Target, the bacterial nitric oxide reductase NADH:FprA oxidoreductase: MNKQAMFNLSYGLYILTTKDSQKDNGCIVNTVMQVTETPNQIIAAVNKLNYTHDLISKTGEFNVSILSQDSKFQTYKHWGFQSGRNTDKLEGIEFKRSANGIIYTIKETNAFISAKVISVSDLDTHSLFLAEVTDSEILSDSESVTYSYYHKNIKPKSDAQEKKKGFICKVCGYIYEGETLPEDFICPWCKHPASDFEPIK

Starting binder, a nanobody: QVQLQESGGGLVQAGGSLRLSCAASGFTFSNYIMGWYRQAPGKEREFVAWIGSDGYAIYADSVKGRFTISRDNAKNTVYLQMNSLKPEDTAVYYCARYTGGLGMESYYWGQGTQVTVSS

Backbone model:
């Protein structure tokens, strides 16, 4: 089995939001897909560690904000690298509310989708939510971001340079921590060859 | 390069305890979900526990109440305290780094540490 084959799957990036009576929250996921057109249904796989998971499980409703290629790393840091259990993620965020009362983001977003959960499959580390689409709007004509585009164009290389000795991918910032980079090495994040790596000084 | 080094495995009698450690380097440790998986001979690798950057944890049903995952972000280390060990817990235990918070991303695995629980 070649486990690197899974890197050939294509993903978007999305802000998944929900609320209960007291708190809005959201997280980043890459696992939203339309699975049937009529009825209009999507899936989302959400990590059980995320506070957003707990809120969707309680309320049965969520919004998807589709991130566009003009998005900045700070947006991913804000929604993806913080826990909503201890932080108000709406602070400093431009948003509106769709008909279900849940937020969607305005900047760096080309569309929103509102959904109501109709079933849940329990996976070990995630829940898979199947949901009916209840509302949607196009917000801009900016092209949607992909997971590959994020790693090539949005993720800062400086995060990788905080590490010790080795080689850094010039494209995505992945660090190889050996003294000698193999000539046939392929970056596990962005798939660029060894020639796109440089020594860390 | 991401490096994960497990330690603390060994032989223990049923009902005993072990504490596994995983020292991490090569990434901003505090930004990542860390976890433990295990693999018994002839079986698939299975989830044991995950811990988020905020210290919130989830567990496989088979280990709830007996195992505790924790992390020390200052030392770049994740731990698995294993109590009330059973022969069924015998496996190679792997430290894992999961996503930095972008949903489905690739895992990085440590080399593993053997835990053997004798009856």
């Amino acid at each position: 089995m070649n486990k690197q084959a899974m890197f050939n799957l294509s993903y978007g990036l999305y802000i998944l939001t929900t609320k209960d009576s007291q708190k809005d929250n959201g997280c980043i996921v890459n696992t939203v897909m339309q699975v049937t057109e009529t009825p209009n249904q999507i899936i989302a796989a959400v990590n059980k560690l995320n506070y957003t998971h707990d809120l969707i499980s309680k309320t049965g409703e969520f919004n998807v904000s589709i991130l566009s290629q003009d998005s900045k790393f700070q947006t991913y840091k804000h929604w993806g690298f913080q826990s909503g259990r201890n932080t108000d993620k709406l602070e400093g965020i431009e948003f509106k509310r769709s008909a279900n009362g849940i937020i969607y983001t305005i900047k760096e977003t080309n569309a929103f989708i509102s959904a109501k959960v109709i079933s849940v499959s329990d996976l070990d580390t995630h829940s898979l939510f199947l949901a009916e689409v209840t509302d949607s709007e196009i917000l801009s004509d900016s092209e949607s971001v992909t997971y590959s585009y994020y790693h090539k164009n949005i993720k800062p290389k400086s995060d990788a340079q905080e590490k010790k000795k080795g080689f850094i991918c010039k494209v995505c910032g992945y660090i190889y921590e050996g003294e000698t980079l193999p000539e046939d090495f392929i970056c596990p994040w962005c798939k660029h060859p060894a020639s796109d790596f440089e020594p860390i000084k | 390069q991401v490096q994960l080094q497990e330690s603390g495995g060994g032989l223990v009698q049923a009902g005993g305890s072990l504490r596994l450690s995983c020292a991490a380097s090569g990434f901003t440790f505090s930004n990542y979900i860390m976890g433990w998986y295990r693999q018994a001979p002839g079986k698939e690798r299975e989830f044991v526990a995950w811990i988020g950057s905020d210290g919130y944890a989830i567990y496989a049903d088979s280990v709830k109440g007996r195992f505790t995952i924790s992390r020390d972000n200052a030392k770049n280390t994740v731990y698995l305290q294993m109590n009330s060990l059973k022969p069924e817990d015998t496996a190679v235990y792997y430290c894992a780094r999961y996503t930095g918070g972008l949903g489905m991303e690739s895992y990085y695995w440590g080399q593993g540490t053997q835990v053997t629980v004798s009856s």

The target site combines nonpolar and aromatic side chains (I28, L49, Y76, F81, Y147, Y150) with polar and basic ones (N30, N47, R85, K155). Residues are numbered sequentially along each chain, not by an antibody scheme. All structures and binding outcomes here are computed, not measured. Every change is made to the binder and judged against the working design, the best so far, which at first is the starting nanobody.

Is binding lost with W50->N and Y56->W?

Result: Yes, predicted binding declines sharply. In the working design, both CDR2 rings rest on target L49, with W50 also meeting target N47, T125 and H126. The variant has no reliable placement. Asparagine probably covers too little of this surface, though the larger ring at 56 may share the blame.

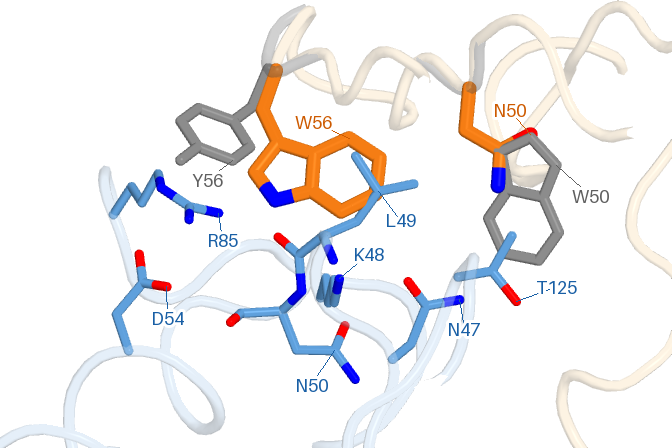
W50->N and Y56->W on the earlier pose near target L49, R85 and T125, with old side chains gray, new ones orange and target residues blue. Throughout, dashed lines are the polar contacts of just the one model drawn; the text follows the consensus of the predictions, so the two can differ.

Would dropping the design with D54->N and L102->E mean missing a better binder?

Result: No, drop it; modelled binding falls steeply. Binder D54 hydrogen-bonds to target S83, while L102 in CDR3 nestles among target I28, Y76, F81 and Y150. No convincing complex forms afterward, plausibly because burying a charge among those side chains is costly.

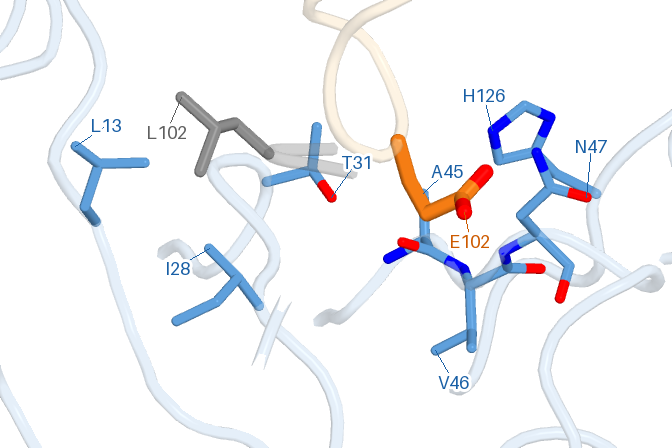
L102->E on the earlier pose, near target L13, I28 and V46.

If I33->T and A57->L were made, would binding suffer?

Result: Yes, binding is expected to suffer. Binder I33 in CDR1 leans on target L49, which A57 only grazes, and the variant's position is uncertain. Threonine may be too polar a partner for L49, or leucine may crowd CDR2.

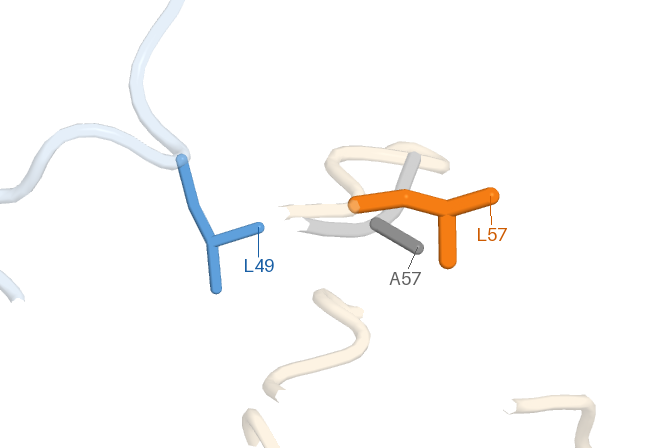
A57->L on the earlier pose, beside target L49.

Is the design with G26->D and Y56->E an improvement?

Result: No, it is a predicted step backward. The backbone of binder G26 hydrogen-bonds to target E177, and Y56 lies against target L49 and R85. The new contacts are unresolved, but aspartate could repel E177, and glutamate lacks the ring that covers L49.

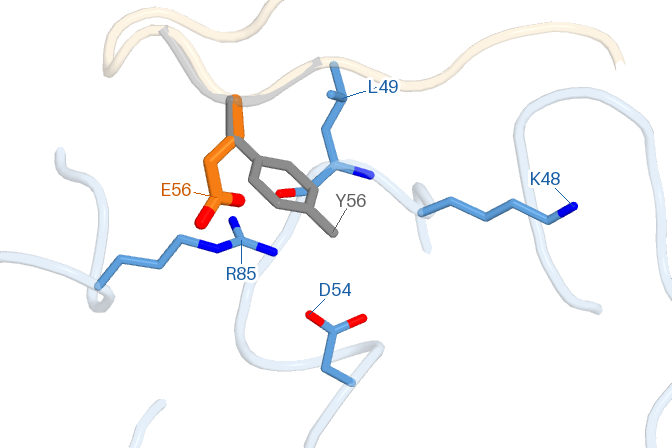
Y56->E on the earlier pose, near target L49 and R85.

Is binding lost with I58->Q?

Result: Yes, computed binding drops heavily. Binder I58 in CDR2 presses against target K48 and L49, and this change alone leaves no dependable pose. That suggests the patch needs a nonpolar partner, which glutamine's amide cannot supply.

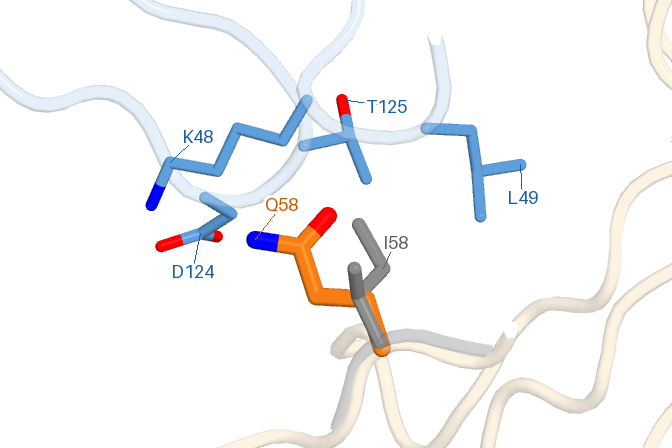
I58->Q on the earlier pose, near target K48 and L49.

Would skipping I58->N with G100->S mean missing a better binder?

Result: No, predicted binding is much weaker. Binder G100 in CDR3 only brushes target G80 and F81, whereas I58 sits against K48 and L49. The variant finds no clear placement. Another amide at 58 is the likelier cause, although the serine is not tested separately.

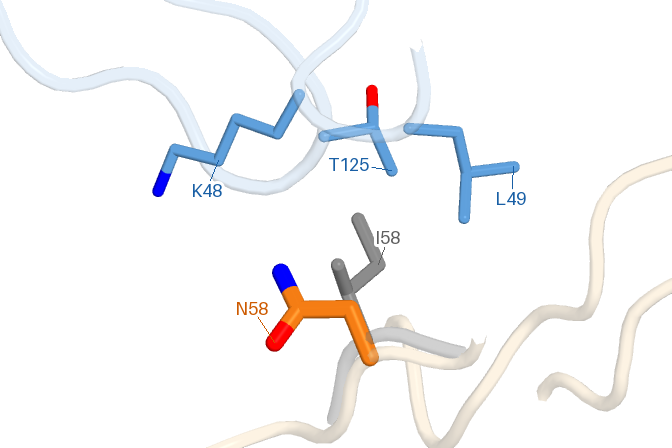
I58->N on the earlier pose, near target K48, L49 and T125.

If D54->T and M104->N were made, would binding suffer?

Result: Yes, modelled binding suffers badly. Binder D54 bonds to target S83, while M104 touches target T31 and makes a backbone hydrogen bond to N30. With no trustworthy pose afterward, either a lost polar contact or lost methionine packing could be responsible.

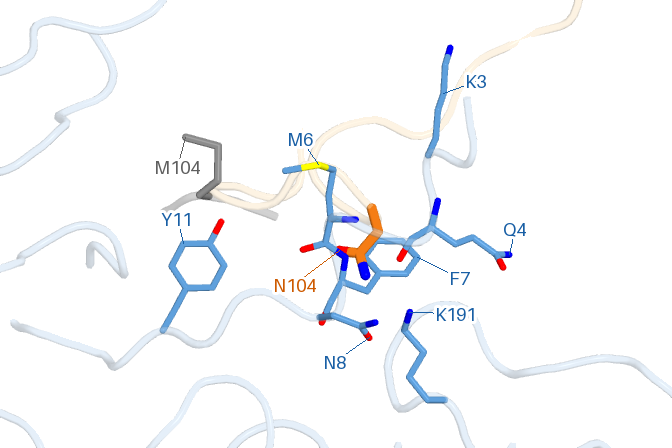
M104->N on the earlier pose, near target F7 and Y11.

Does the design with G52->W and G101->H improve on the working design?

Result: No, it is a large step backward in the prediction. Binder G52 skims target L49, and G101 skims target I28, G80 and F81. The variant cannot be placed reliably, perhaps because one or both rings do not fit where glycine does.

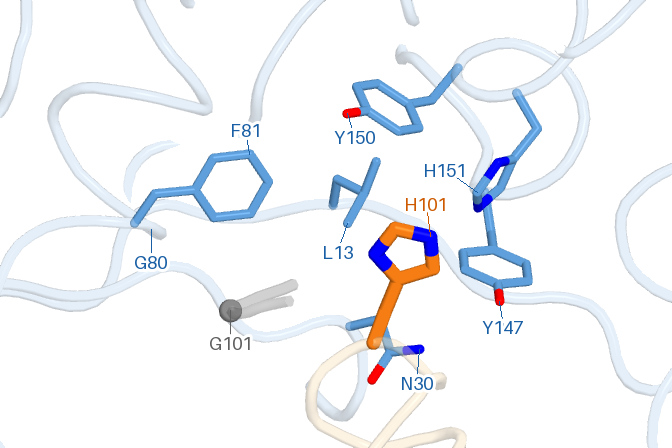
G101->H on the earlier pose, near target N30, F81 and Y147.

Is binding lost with L102->S and S106->L?

Result: Yes, expected binding declines greatly. Binder L102 fills the target's aromatic cluster around Y76 and Y150, and S106 meets target F7. No settled complex emerges. Serine probably leaves the cluster underfilled, though the change at 106 may also contribute.

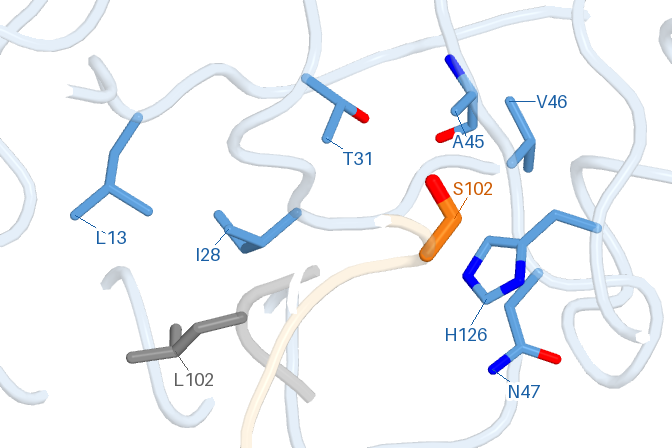
L102->S on the earlier pose, near target L13, I28 and V46.

Would dropping G101->M mean missing a better binder?

Result: Yes, keep it; it is predicted to bind better and becomes the working design. Where glycine hardly reaches the target, M101 lies against target N30 and Y147. Binder L102 gives up target I28 and F81 for Y11 and a backbone hydrogen bond to N30. A flexible side chain seems to fill unused space here.

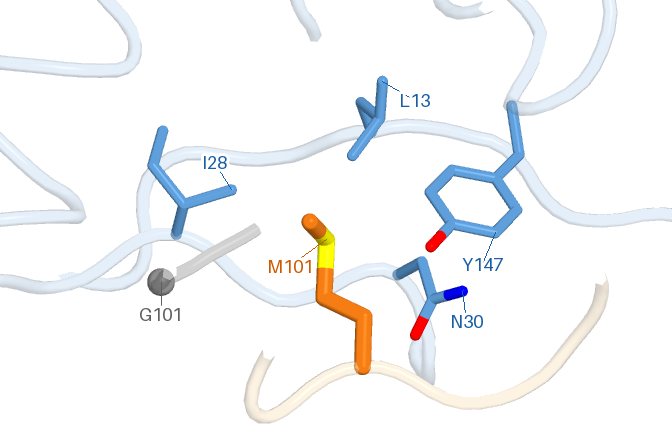
G101->M in the new pose, near target I28, N30 and Y147.

If I33->V and G100->D were made, would binding suffer?

Result: Yes, computed binding suffers severely. Binder I33 touches target L49, G100 has no lasting contact, and the variant has no credible pose. Valine trims just one carbon, whereas aspartate adds charge and restricts the backbone, so it looks like the bigger disturbance.

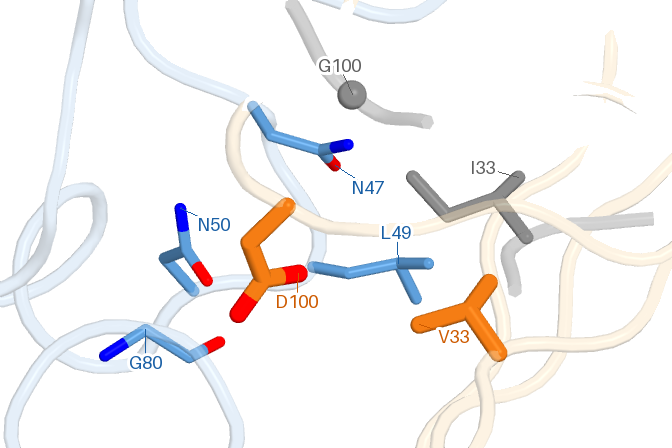
I33->V and G100->D, near target N47, L49 and G80.

Is G100->D alone an improvement?

Result: No, it is a major predicted setback. Although binder G100 has no steady partner to lose, the complex again becomes uncertain, so aspartate suffices to do the damage in this design. Its charge or backbone preferences may conflict with the loop's present arrangement.

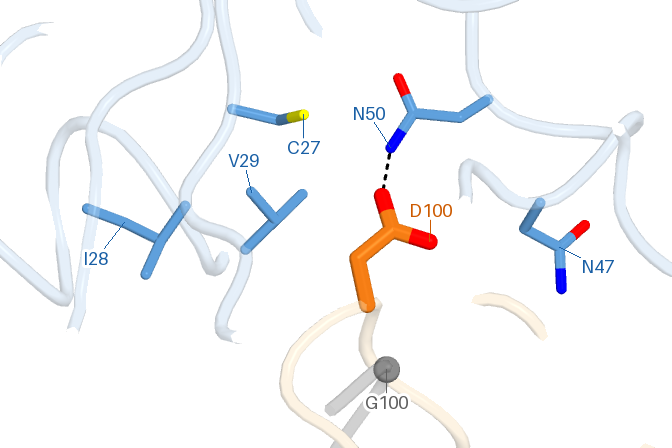
G100->D, near target I28, V29 and N47.

Is binding lost with M104->E?

Result: Yes, modelled binding declines sharply. Binder M104 now contacts target F7, Y147 and H151, with a backbone hydrogen bond to Y147, and glutamate keeps only F7. The binder shifts, gaining some packing elsewhere but losing the salt bridge from its E44 to target K3 and the hydrogen bond from its D54 to target S83. This aromatic patch appears to suit a charge poorly.

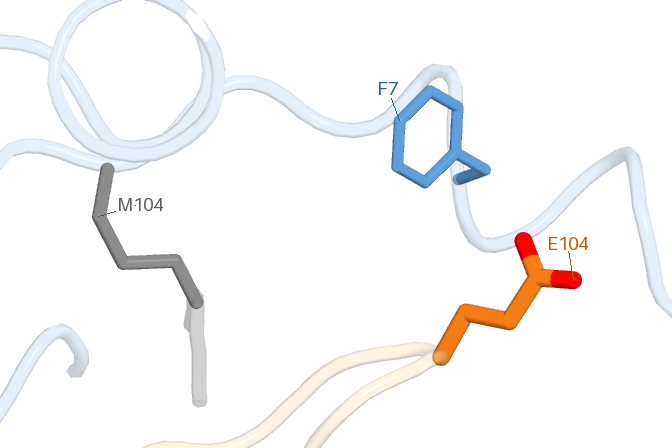
M104->E in the new pose, beside target F7.

Would leaving out Y56->W with A57->I mean missing a better binder?

Result: No, leave it out; expected binding is far poorer. Binder Y56 spans target L49 and R85, with A57 at the edge of L49, and the variant's placement is unclear. Both designs with W56 fare badly, as do both that enlarge A57, suggesting limited room, though neither change is isolated.

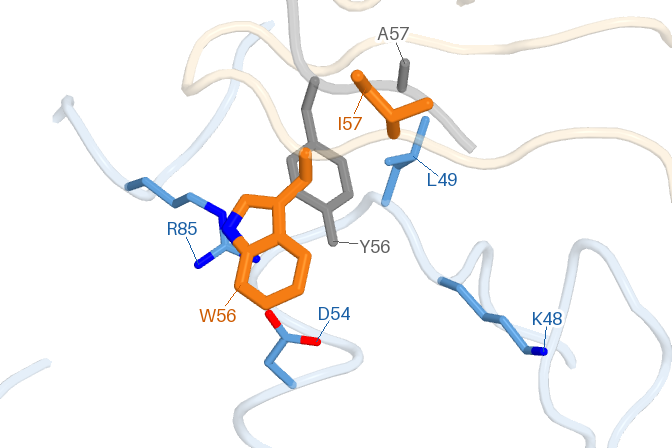
Y56->W and A57->I, near target K48, L49 and R85.

If Y32->W and M104->T were made, would binding suffer?

Result: No, predicted binding holds about steady, and the working design stays as it is. Binder Y32 only grazes target K155, and W32 has no regular partner. T104 gives up packing against target Y147 and H151 but retains F7 and the backbone bond to Y147, so a smaller neutral residue may be enough.

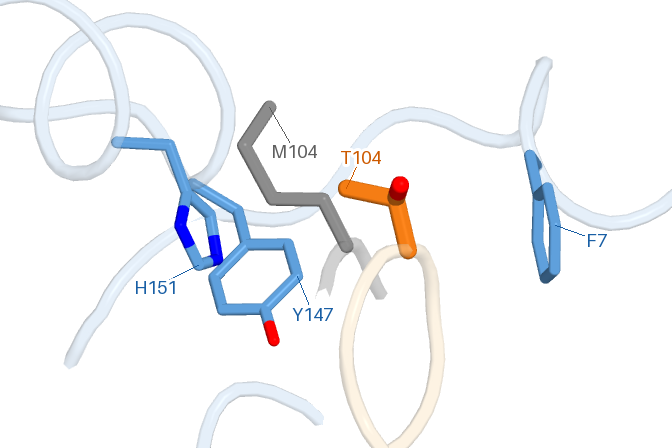
M104->T in the new pose, near target F7, Y147 and H151.

Is the design with G100->D and M101->E an improvement?

Result: Yes, it is a predicted improvement, and both changes carry forward. The pose shifts, and binder D100 hydrogen-bonds to target N47, where glycine had no partner. E101 trades methionine's packing against target N30 and Y147 for contact with F81, a backbone hydrogen bond to Y147 and a salt bridge with K155. Since D100 is harmful beside M101, glutamate probably repositions the loop so that the aspartate fits. E101 is not tested alone.

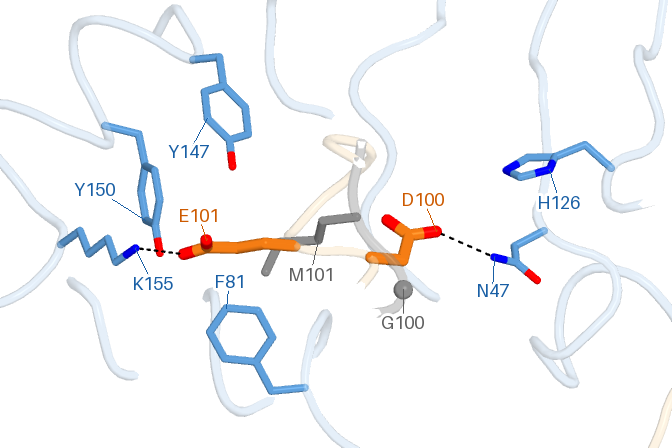
G100->D and M101->E in the new pose, near target N47, F81, Y147 and K155.

Is binding lost with N31->L?

Result: No, computed binding is roughly preserved, and the change is not kept. Neither side chain at this CDR1 position engages the target steadily, which may explain the indifference. Binder F47 gains contact with target D124, without evident benefit.

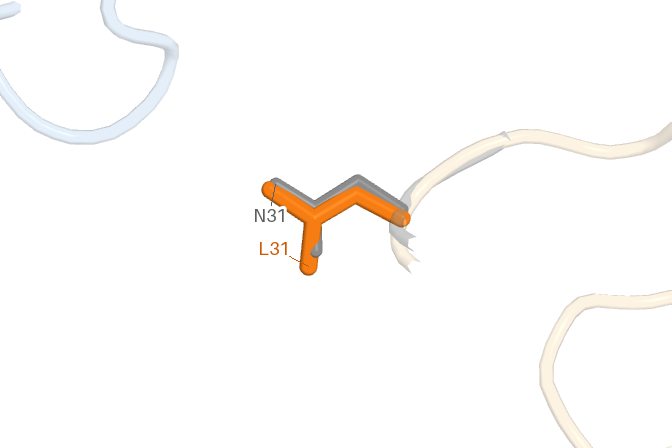
N31->L in the new pose, with no target residue close enough to draw.

Would dropping I33->V with G52->S mean missing a better binder?

Result: Yes, keep both; modelled binding improves, making this the working design. V33 holds isoleucine's contact with target L49, while S52 has no steady contact where glycine skimmed L49. Elsewhere, binder F47 meets target D124 and binder D54 hydrogen-bonds to target N86. The local contacts do not explain the gain, and neither change can be credited alone.

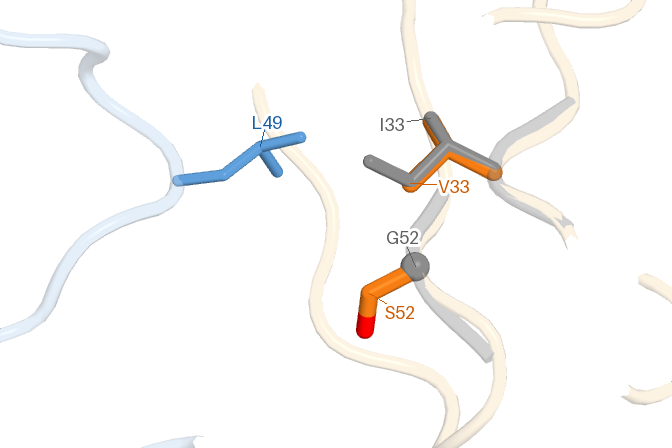
I33->V and G52->S in the new pose, beside target L49.

The best design overall carries I33->V, G52->S, G100->D and G101->E, and is predicted to bind far better than the start, in a confidently modelled complex.

Its sequence: QVQLQESGGGLVQAGGSLRLSCAASGFTFSNYVMGWYRQAPGKEREFVAWISSDGYAIYADSVKGRFTISRDNAKNTVYLQMNSLKPEDTAVYYCARYTDELGMESYYWGQGTQVTVSS

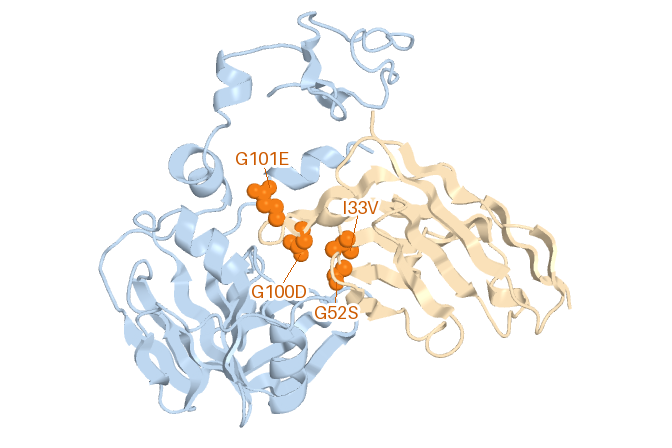
The whole final complex, with the target pale blue, the binder pale orange and side chains that differ from the start as orange spheres.

What does this target want from a binder?

The predictions favor nonpolar cover for target L49, supplied by binder V33, W50, Y56 and I58, with framework F47 against target D124 and T125. They also favor leucine at binder 102, seated among target L13, I28, Y76, F81, Y147 and Y150, and a neutral residue such as methionine or threonine at 104.

Around these patches, they favor matched polar partners. Binder Y98 and D100 bond to target N47, binder E101 pairs with target K155, binder D54 bonds to target N86, and binder Y56 bonds to target D54 and R85. Small residues at binder 52 and 57 appear to fit best.

The clearest things to avoid in the binder are glutamine at 58, glutamate at 104, and aspartate at 100 beside methionine at 101. On the weaker evidence of paired changes, the predictions also disfavor polar replacements at 33, 50 and 102, replacing D54 or Y56, and bulk at 52 or 57.